The surface this nanobody covers is a patchwork of loops and helices, with a tryptophan and a methionine set among charged and polar side chains. It belongs to a serine-threonine protein phosphatase from Vibrio ishigakensis. All structures and binding outcomes here are computed, and none is measured.

Target sequence: MKRLLLMMPLLMSCVATGSSQLEDIAELRWEKRVFVIHSGEPKDVIALLKQNSYEIDDRHITWFVISDGQLQSNHVGEISSSFTRTALNDYFDSDYGVVLIGKDGGIKHRQNELELNTLFNKIDAMPMRRSEMRSREI

Starting nanobody: QVQLQESGGGLVQAGGSLRLSCVASGRLPDDAANVWFRQAPGKERKFVAAIQLTTTKYAESVKGRFTISRDNAKNTVHLQMNSLKPEDTAVYYCHSILTSSDEDYWGKGTQVTVSS

Folding the sequences together gives this model.
């Protein structure tokens, strides 16, 4: 006897019509640099990031601030419900901290608390960033 | 140490195809990431396509039209570009990243011009 059709193809069609969601930091590879931040004081961190939005945008940085399982970001678009847990598991050992991820997807620097100028200096020393800055001078 | 050389650029009509090649002067590790970028006049250099092992990634603007591949025997990475548009006009750069040693290499670029 052939199995009863469970209407699974119709359900797959409904899923296919949904908006694309960001599920993993790896999807930003080659396009964005990433700050992943686990903080007990997210309001101060977010205020500092927003105060420096020009420098952040200029360096193609997407940031994620995680506190008490809640996520805030400058990412434009939908973010999956599993993103926060995946990011915590991949980058943190239950402690607070800051992780800089380069466009190649590699971890470039870690901090206990956000120090933006240090992160900008690390980024500005990267070969791809230096090439980006040189291309604008023309 | 390693030098990259792009080839296969040129002038093509809109809707046409080109195949870019990037040859490394020395053997790259099998797990090196190989990436194509492009830069239009007056614009920032932008990501096009990447391959590392069997994993590929494409910029949204080229998905379905461009295909990246790697020929390890010839130490060469290819970018097949189909359905070309005037917006694809740029200098195309190949980039290799050696993940185990933090080394990276850039080619000098090849011009692609798509006329309407």
């Amino acid at each position: 006897m052939k199995r009863l059709l469970l209407m699974m193809p119709l359900l797959m069609s409904c899923v296919a019509t949904g908006s694309s969601q960001l599920e993993d930091i790896a999807e930003l590879r080659w396009e964005k640099r990433v700050f992943v931040i686990h903080s007990g004081e997210p309001k101060d961190v977010i205020a500092l990031l927003k105060q420096n939005s020009y420098e952040i945008d200029d360096r193609h940085i997407t940031w994620f601030v995680i506190s008490d399982g809640q996520l805030q970001s400058n990412h434009v678009g939908e973010i999956s419900s599993s993103f926060t847990r995946t990011a915590l598991n991949d980058y943190f050992d239950s402690d607070y901290g800051v992780v800089l991820i380069g466009k190649d997807g590699g971890i470039k620097h870690r901090q206990n608390e956000l120090e933006l100028n240090t992160l900008f200096n690390k980024i500005d020393a990267m070969p791809m960033r230096r090439s980006e800055m040189r291309s604008r001078e023309i | 140490q390693v030098q990259l050389q792009e080839s296969g650029g040129g002038l093509v009509q809109a809707g046409g195809s080109l195949r870019l090649s990037c040859v490394a002067s020395g053997r790259l590790p099998d797990d090196a990431a190989n990436v194509w970028f492009r830069q239009a006049p007056g614009k920032e250099r932008k990501f096009v396509a990447a391959i590392q092992l069997t994993t590929t990634k494409y910029a949204e603007s080229v998905k379905g039209r461009f295909t990246i591949s790697r020929d390890n025997a010839k130490n060469t990475v290819h970018l097949q570009m189909n359905s070309l548009k005037p917006e694809d006009t740029a200098v195309y750069y190949c980039h290799s990243i050696l993940t185990s040693s933090d080394e990276d290499y850039w080619g000098k670029g090849t011009q692609v011009t798509v006329s309407s």

Numbering is sequential along each chain and follows no antibody scheme. At the start, the binder's Ala33, Val35, Phe47, Ala50 and Ile97 gather around target Trp30, while its Phe37 and Trp106 rest against target Met128. Every edit is in the binder, and each mutant is compared with the parent sequence, meaning the best design so far.

Problem: In CDR3, the binder's Asp104 rests against target Pro127. What does D104E do?

Solution: The modelled interface improves, and the edit is kept. Glu104 touches the same proline. Its extra methylene may fit the ring more comfortably while preserving the charge.

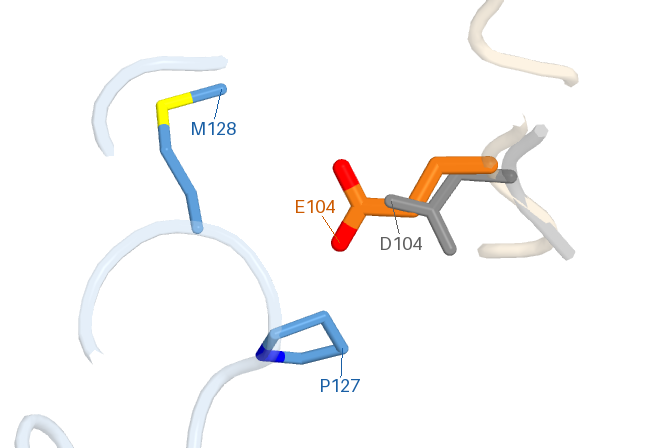
D104E beside target Pro127 and Met128, with the old side chain gray, the new one orange and target residues blue. Only one of the repeated predictions is pictured each time, with dashes for its possible hydrogen bonds; the text counts only contacts that most of the models share.

Problem: Binder Val35 in CDR1 touches target Trp30, and Glu104 touches target Pro127. How does V35W+E104S fare?

Solution: The modelled interface deteriorates sharply, leaving no reliable binding pose. A tryptophan may crowd Trp30, and serine offers Pro127 little surface, but the two effects cannot be separated.

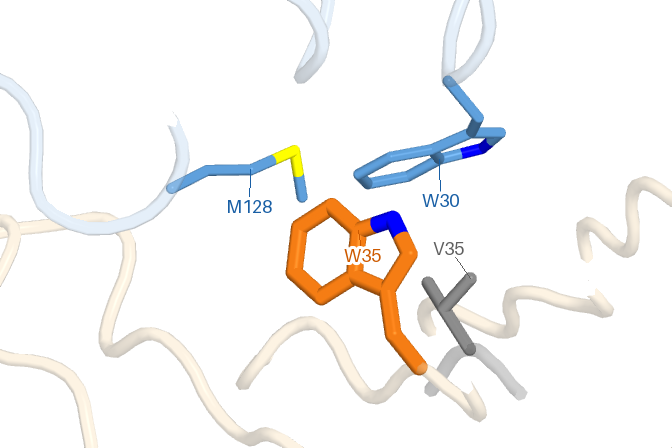
V35W with target Trp30 and Met128.

Problem: Neither Thr56 in the binder's CDR2 nor Glu103 in CDR3 makes lasting contact with the target. What comes of T56I+E103V?

Solution: The pair improves the modelled interface and joins the parent sequence. Neither new side chain engages the target, so contacts explain nothing here, and neither edit can claim the gain alone.

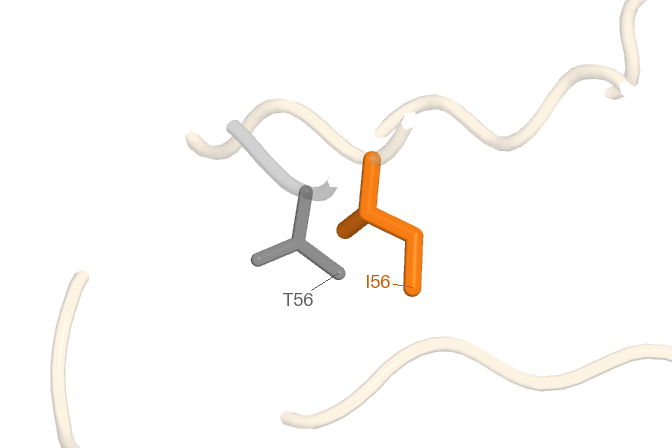
T56I, with no target residue close enough to draw.

Problem: Binder Leu28 in CDR1 has no regular partner on the target, while Ile97 in CDR3 leans on target Trp30. What about L28I+I97F?

Solution: The modelled interface improves, and both edits carry forward. Phe97 keeps the Trp30 contact and also reaches the target's Asp104, while Ile28 stays uninvolved. An aromatic ring plausibly fills this space better, though it is never tested alone.

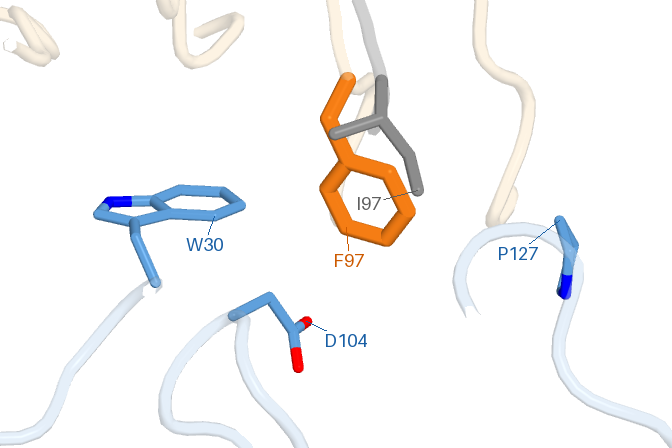
I97F among target Trp30, Asp104 and Pro127.

Problem: The binder's Asp102, in CDR3, lies near a like charge, the target's Asp104. What happens with D102T?

Solution: The modelled interface deteriorates badly, and no dependable pose emerges. Removing an apparent repulsion might be expected to help, so the contacts do not account for this. The aspartate may help shape CDR3.

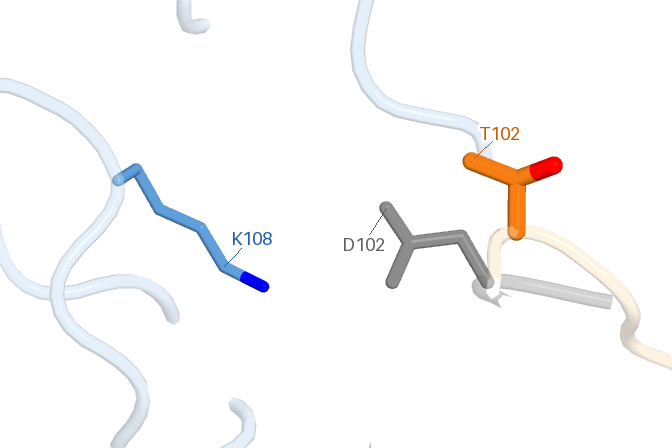
D102T overlaid on the parent's pose, with target Lys108.

Problem: Binder Ala33 in CDR1 sits against target Trp30, and Thr99 in CDR3 has no consistent target contact. Where does A33F+T99S lead?

Solution: To a steep deterioration of the modelled interface, with the nanobody's placement uncertain. Phenylalanine may be too large for the alanine's spot, although the serine could also contribute.

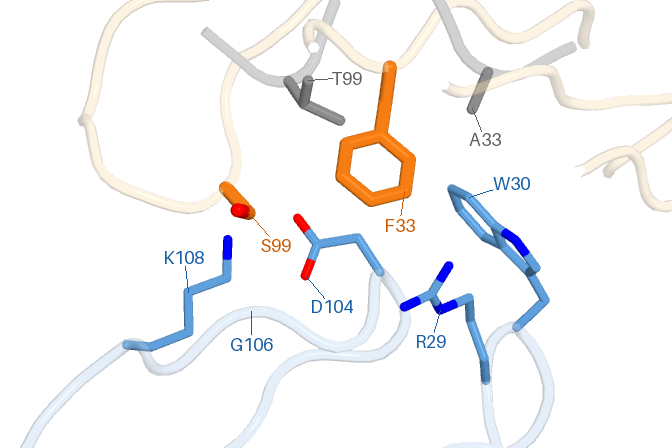
A33F+T99S with target Arg29, Trp30, Asp104, Gly106 and Lys108.

Problem: Gln52 in the binder's CDR2 hydrogen-bonds to target Arg29, while Ser101 in CDR3 holds no steady contact. What does Q52E+S101T bring?

Solution: The modelled interface is about the same, so the parent sequence stays. Glu52 forms a salt bridge with Arg29 and Thr101 finds no partner, while binder Arg45 loses its packing against target Ser131. An exposed salt bridge may be worth little more than the hydrogen bond it replaces.

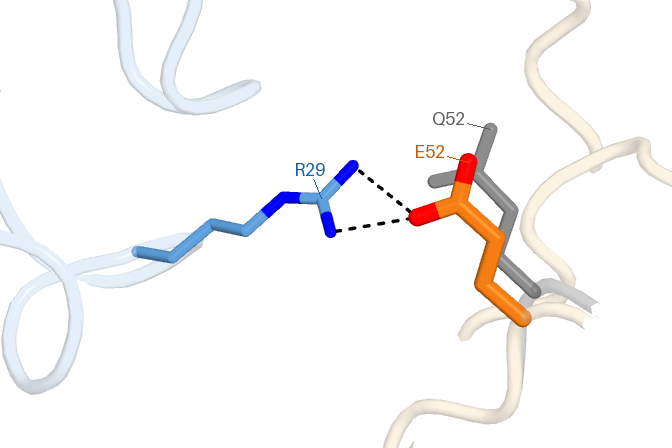
Q52E next to target Arg29.

Problem: Binder Gln52 bonds to target Arg29, and His95 in CDR3 lies against target Met128. How does Q52R+H95K turn out?

Solution: The modelled interface deteriorates severely, with no trustworthy pose. Either edit could be responsible: one would face an arginine with another arginine, and the other would put a charge against a nonpolar methionine.

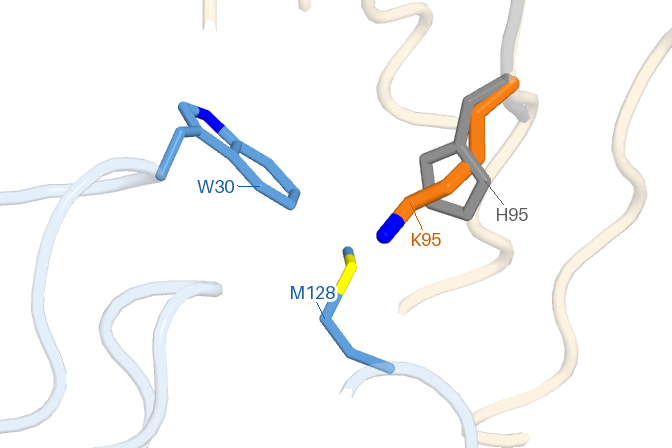
H95K overlaid on the parent's pose, with target Trp30 and Met128.

Problem: Thr55 in the binder's CDR2 makes no persistent target contact. What is the effect of T55R?

Solution: Little changes in the modelled interface, and the edit is dropped. Arg55 comes near the like charge of target Arg29, and binder Arg45 stops packing against target Ser131. A flexible side chain at the rim can probably absorb some repulsion.

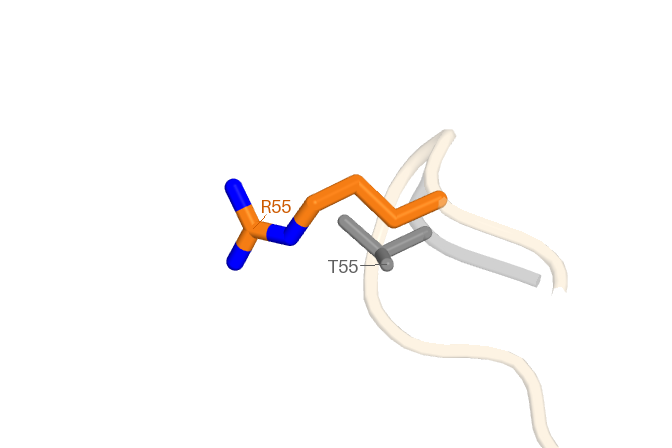
T55R, with no target residue within drawing range.

Problem: Binder Phe97 touches target Trp30 and Asp104, and binder Glu104 touches target Pro127. What follows from F97K+E104K?

Solution: A large deterioration of the modelled interface, which no longer has a credible pose. Lysine may be a poor substitute for a ring beside Trp30, and the second edit reverses a charge. Their shares are unknown.

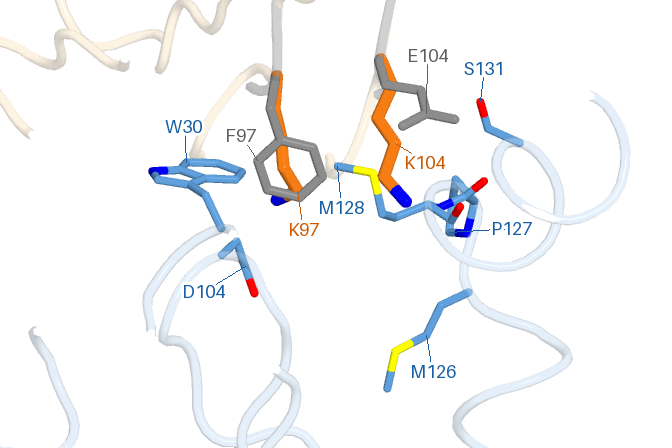
F97K+E104K overlaid on the parent's pose, with target Trp30, Asp104, Met126, Pro127, Met128 and Ser131.

Problem: With binder Gln52 bonded to target Arg29 and Glu104 against target Pro127, how does Q52W+E104Y perform?

Solution: The modelled interface deteriorates. Trp52 lies against target Arg29 and Trp30, and Tyr104 against Pro127 and Met128. However, the hydrogen bond from position 52 is gone, and binder Arg45, Lys57 and His95 lose their packing on target Ser131, Glu27 and Met128, respectively. The bulky rings seem to gain contacts at the expense of the wider fit.

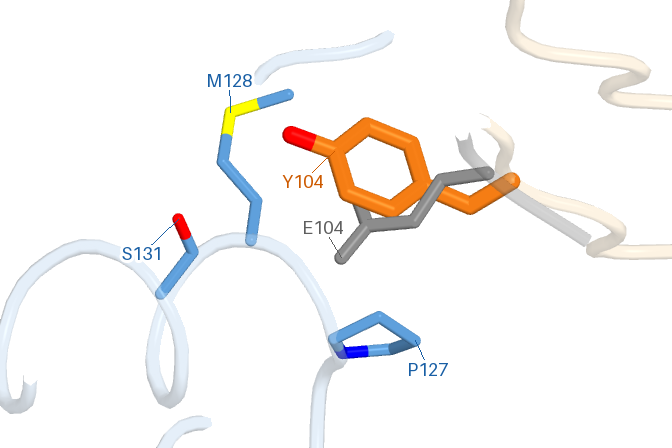
E104Y with target Pro127, Met128 and Ser131.

Problem: Binder Ala33 touches target Trp30, and binder Asp102 is near the target's Asp104. What does A33G+D102E do?

Solution: Small as the edits are, the modelled interface deteriorates greatly and the pose becomes unreliable. Glycine removes a methyl group from beside Trp30, while glutamate keeps the charge but moves it. Together with D102T, this hints that aspartate's exact shape matters, though the glycine alone might explain the loss.

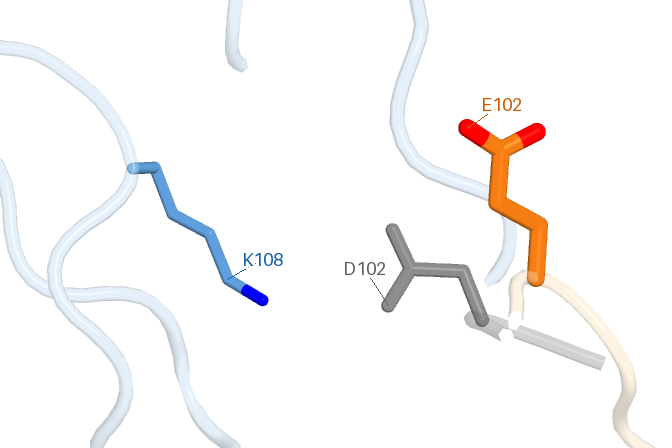
D102E overlaid on the parent's pose, with target Lys108.

Problem: Asn34 in the binder's CDR1 has no stable contact with the target. What about N34M?

Solution: The modelled interface holds level, and the parent sequence is retained. Met34 gains no contact either, probably because it points away from the Trp30 that its neighbours touch.

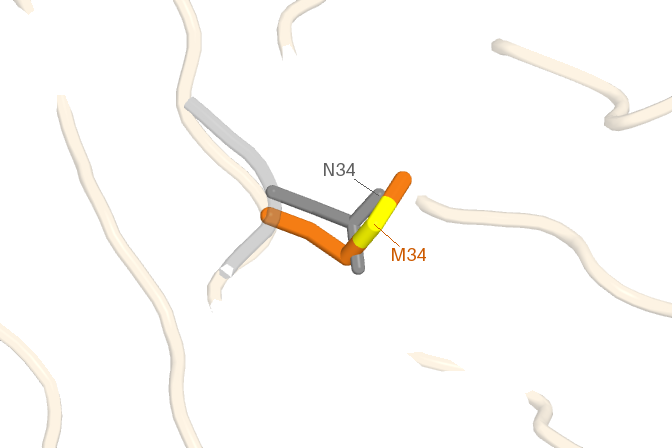
N34M, with no target residue near enough to show.

Problem: Binder Thr54 in CDR2 has no lasting target partner. How does T54E fare?

Solution: It makes no real difference to the modelled interface and is set aside. Glu54 also finds no partner, so its charge presumably stays in solvent.

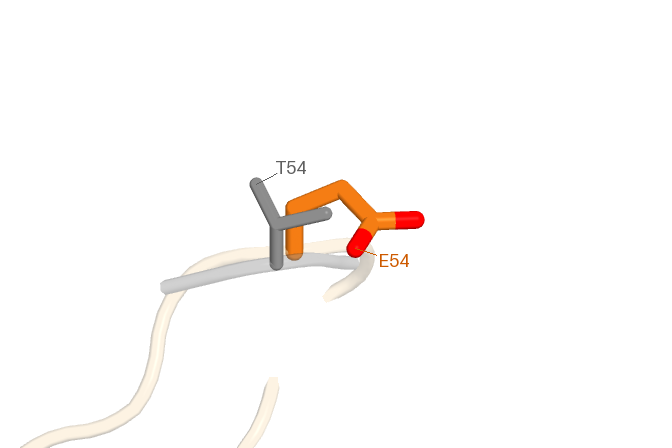
T54E, with no target residue close enough to appear.

Problem: Binder Ala33 rests on target Trp30, and Glu104 on target Pro127. What results from A33V+E104K?

Solution: The modelled interface deteriorates markedly, without a convincing pose. Valine may crowd Trp30, or lysine may be unwelcome at 104. Each position has featured in other heavy losses, but always alongside a second edit.

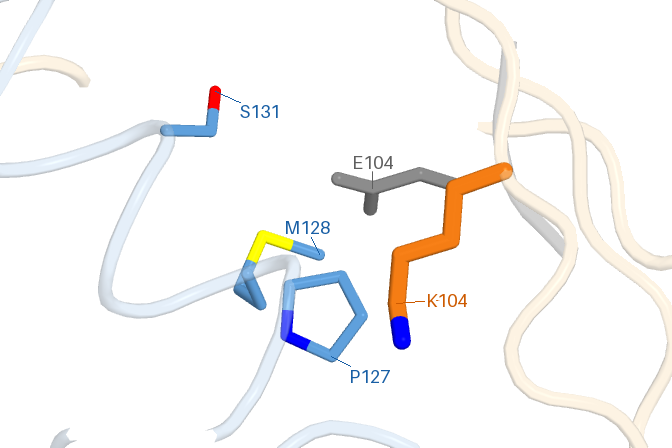
E104K with target Pro127, Met128 and Ser131.

Problem: Ser100 in the binder's CDR3 does not steadily touch the target. What does S100A do?

Solution: The modelled interface is essentially unchanged, and the parent sequence stands. Ala100 makes no contact either, suggesting that the hydroxyl contributes little.

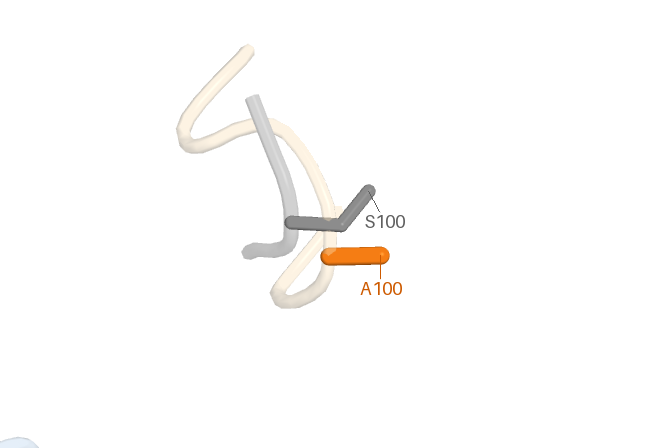
S100A, with no target residue in drawing range.

Problem: Binder Gln52 hydrogen-bonds to target Arg29. What does Q52W do by itself?

Solution: On its own it makes the modelled interface deteriorate drastically. Trp52 lies against Arg29 without the hydrogen bond, while binder Lys57 loses its packing on target Glu27 and Phe97 loses Trp30. The large ring probably shifts the nanobody out of register. Since Q52W+E104Y suffers less, Tyr104 appears to offset part of the damage.

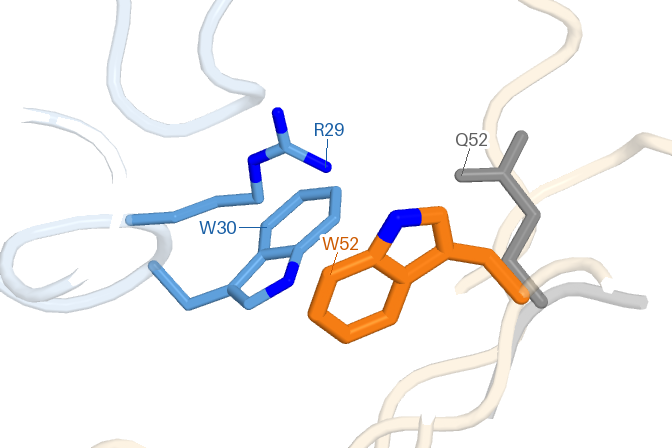
Q52W with target Arg29 and Trp30.

The best design overall carries L28I+T56I+I97F+E103V+D104E. Its modelled interface is greatly improved over the start, and its pose is predicted with confidence.

Final sequence: QVQLQESGGGLVQAGGSLRLSCVASGRIPDDAANVWFRQAPGKERKFVAAIQLTTIKYAESVKGRFTISRDNAKNTVHLQMNSLKPEDTAVYYCHSFLTSSDVEYWGKGTQVTVSS

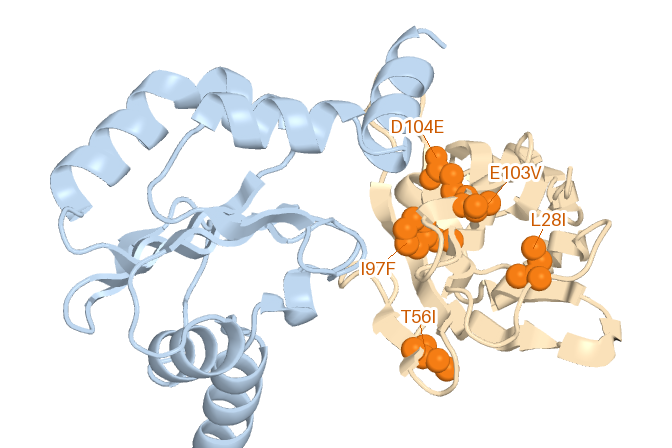
The final complex, with the target pale blue, the binder pale orange and the side chains that differ from the start as orange spheres.

For this target, the predictions favor close, largely nonpolar packing at two spots. Target Trp30 is surrounded by small side chains at binder positions 33, 35 and 50 and aromatic ones at 47 and 97. Target Met128 is covered by binder Phe37, His95 and Trp106, with glutamate preferred to aspartate at 104, beside target Pro127.

Polar contacts complete the modelled site. Binder position 52 suits glutamine or glutamate facing target Arg29, and binder Lys57 pairs with target Glu31. In the framework, Glu44 meets target His60 and Arg136, Arg45 meets Ser131, and Gln39 meets the backbone of Ser135, though none of these is varied.

The clearest things to avoid in the binder are tryptophan at 52 and threonine in place of Asp102. On the weaker evidence of paired edits, the predictions also discourage resizing Ala33, enlarging Val35, arginine at 52, and lysine at 95, 97 or 104. Positions 34, 54, 55 and 100 tolerate the substitutions tried, with no predicted gain.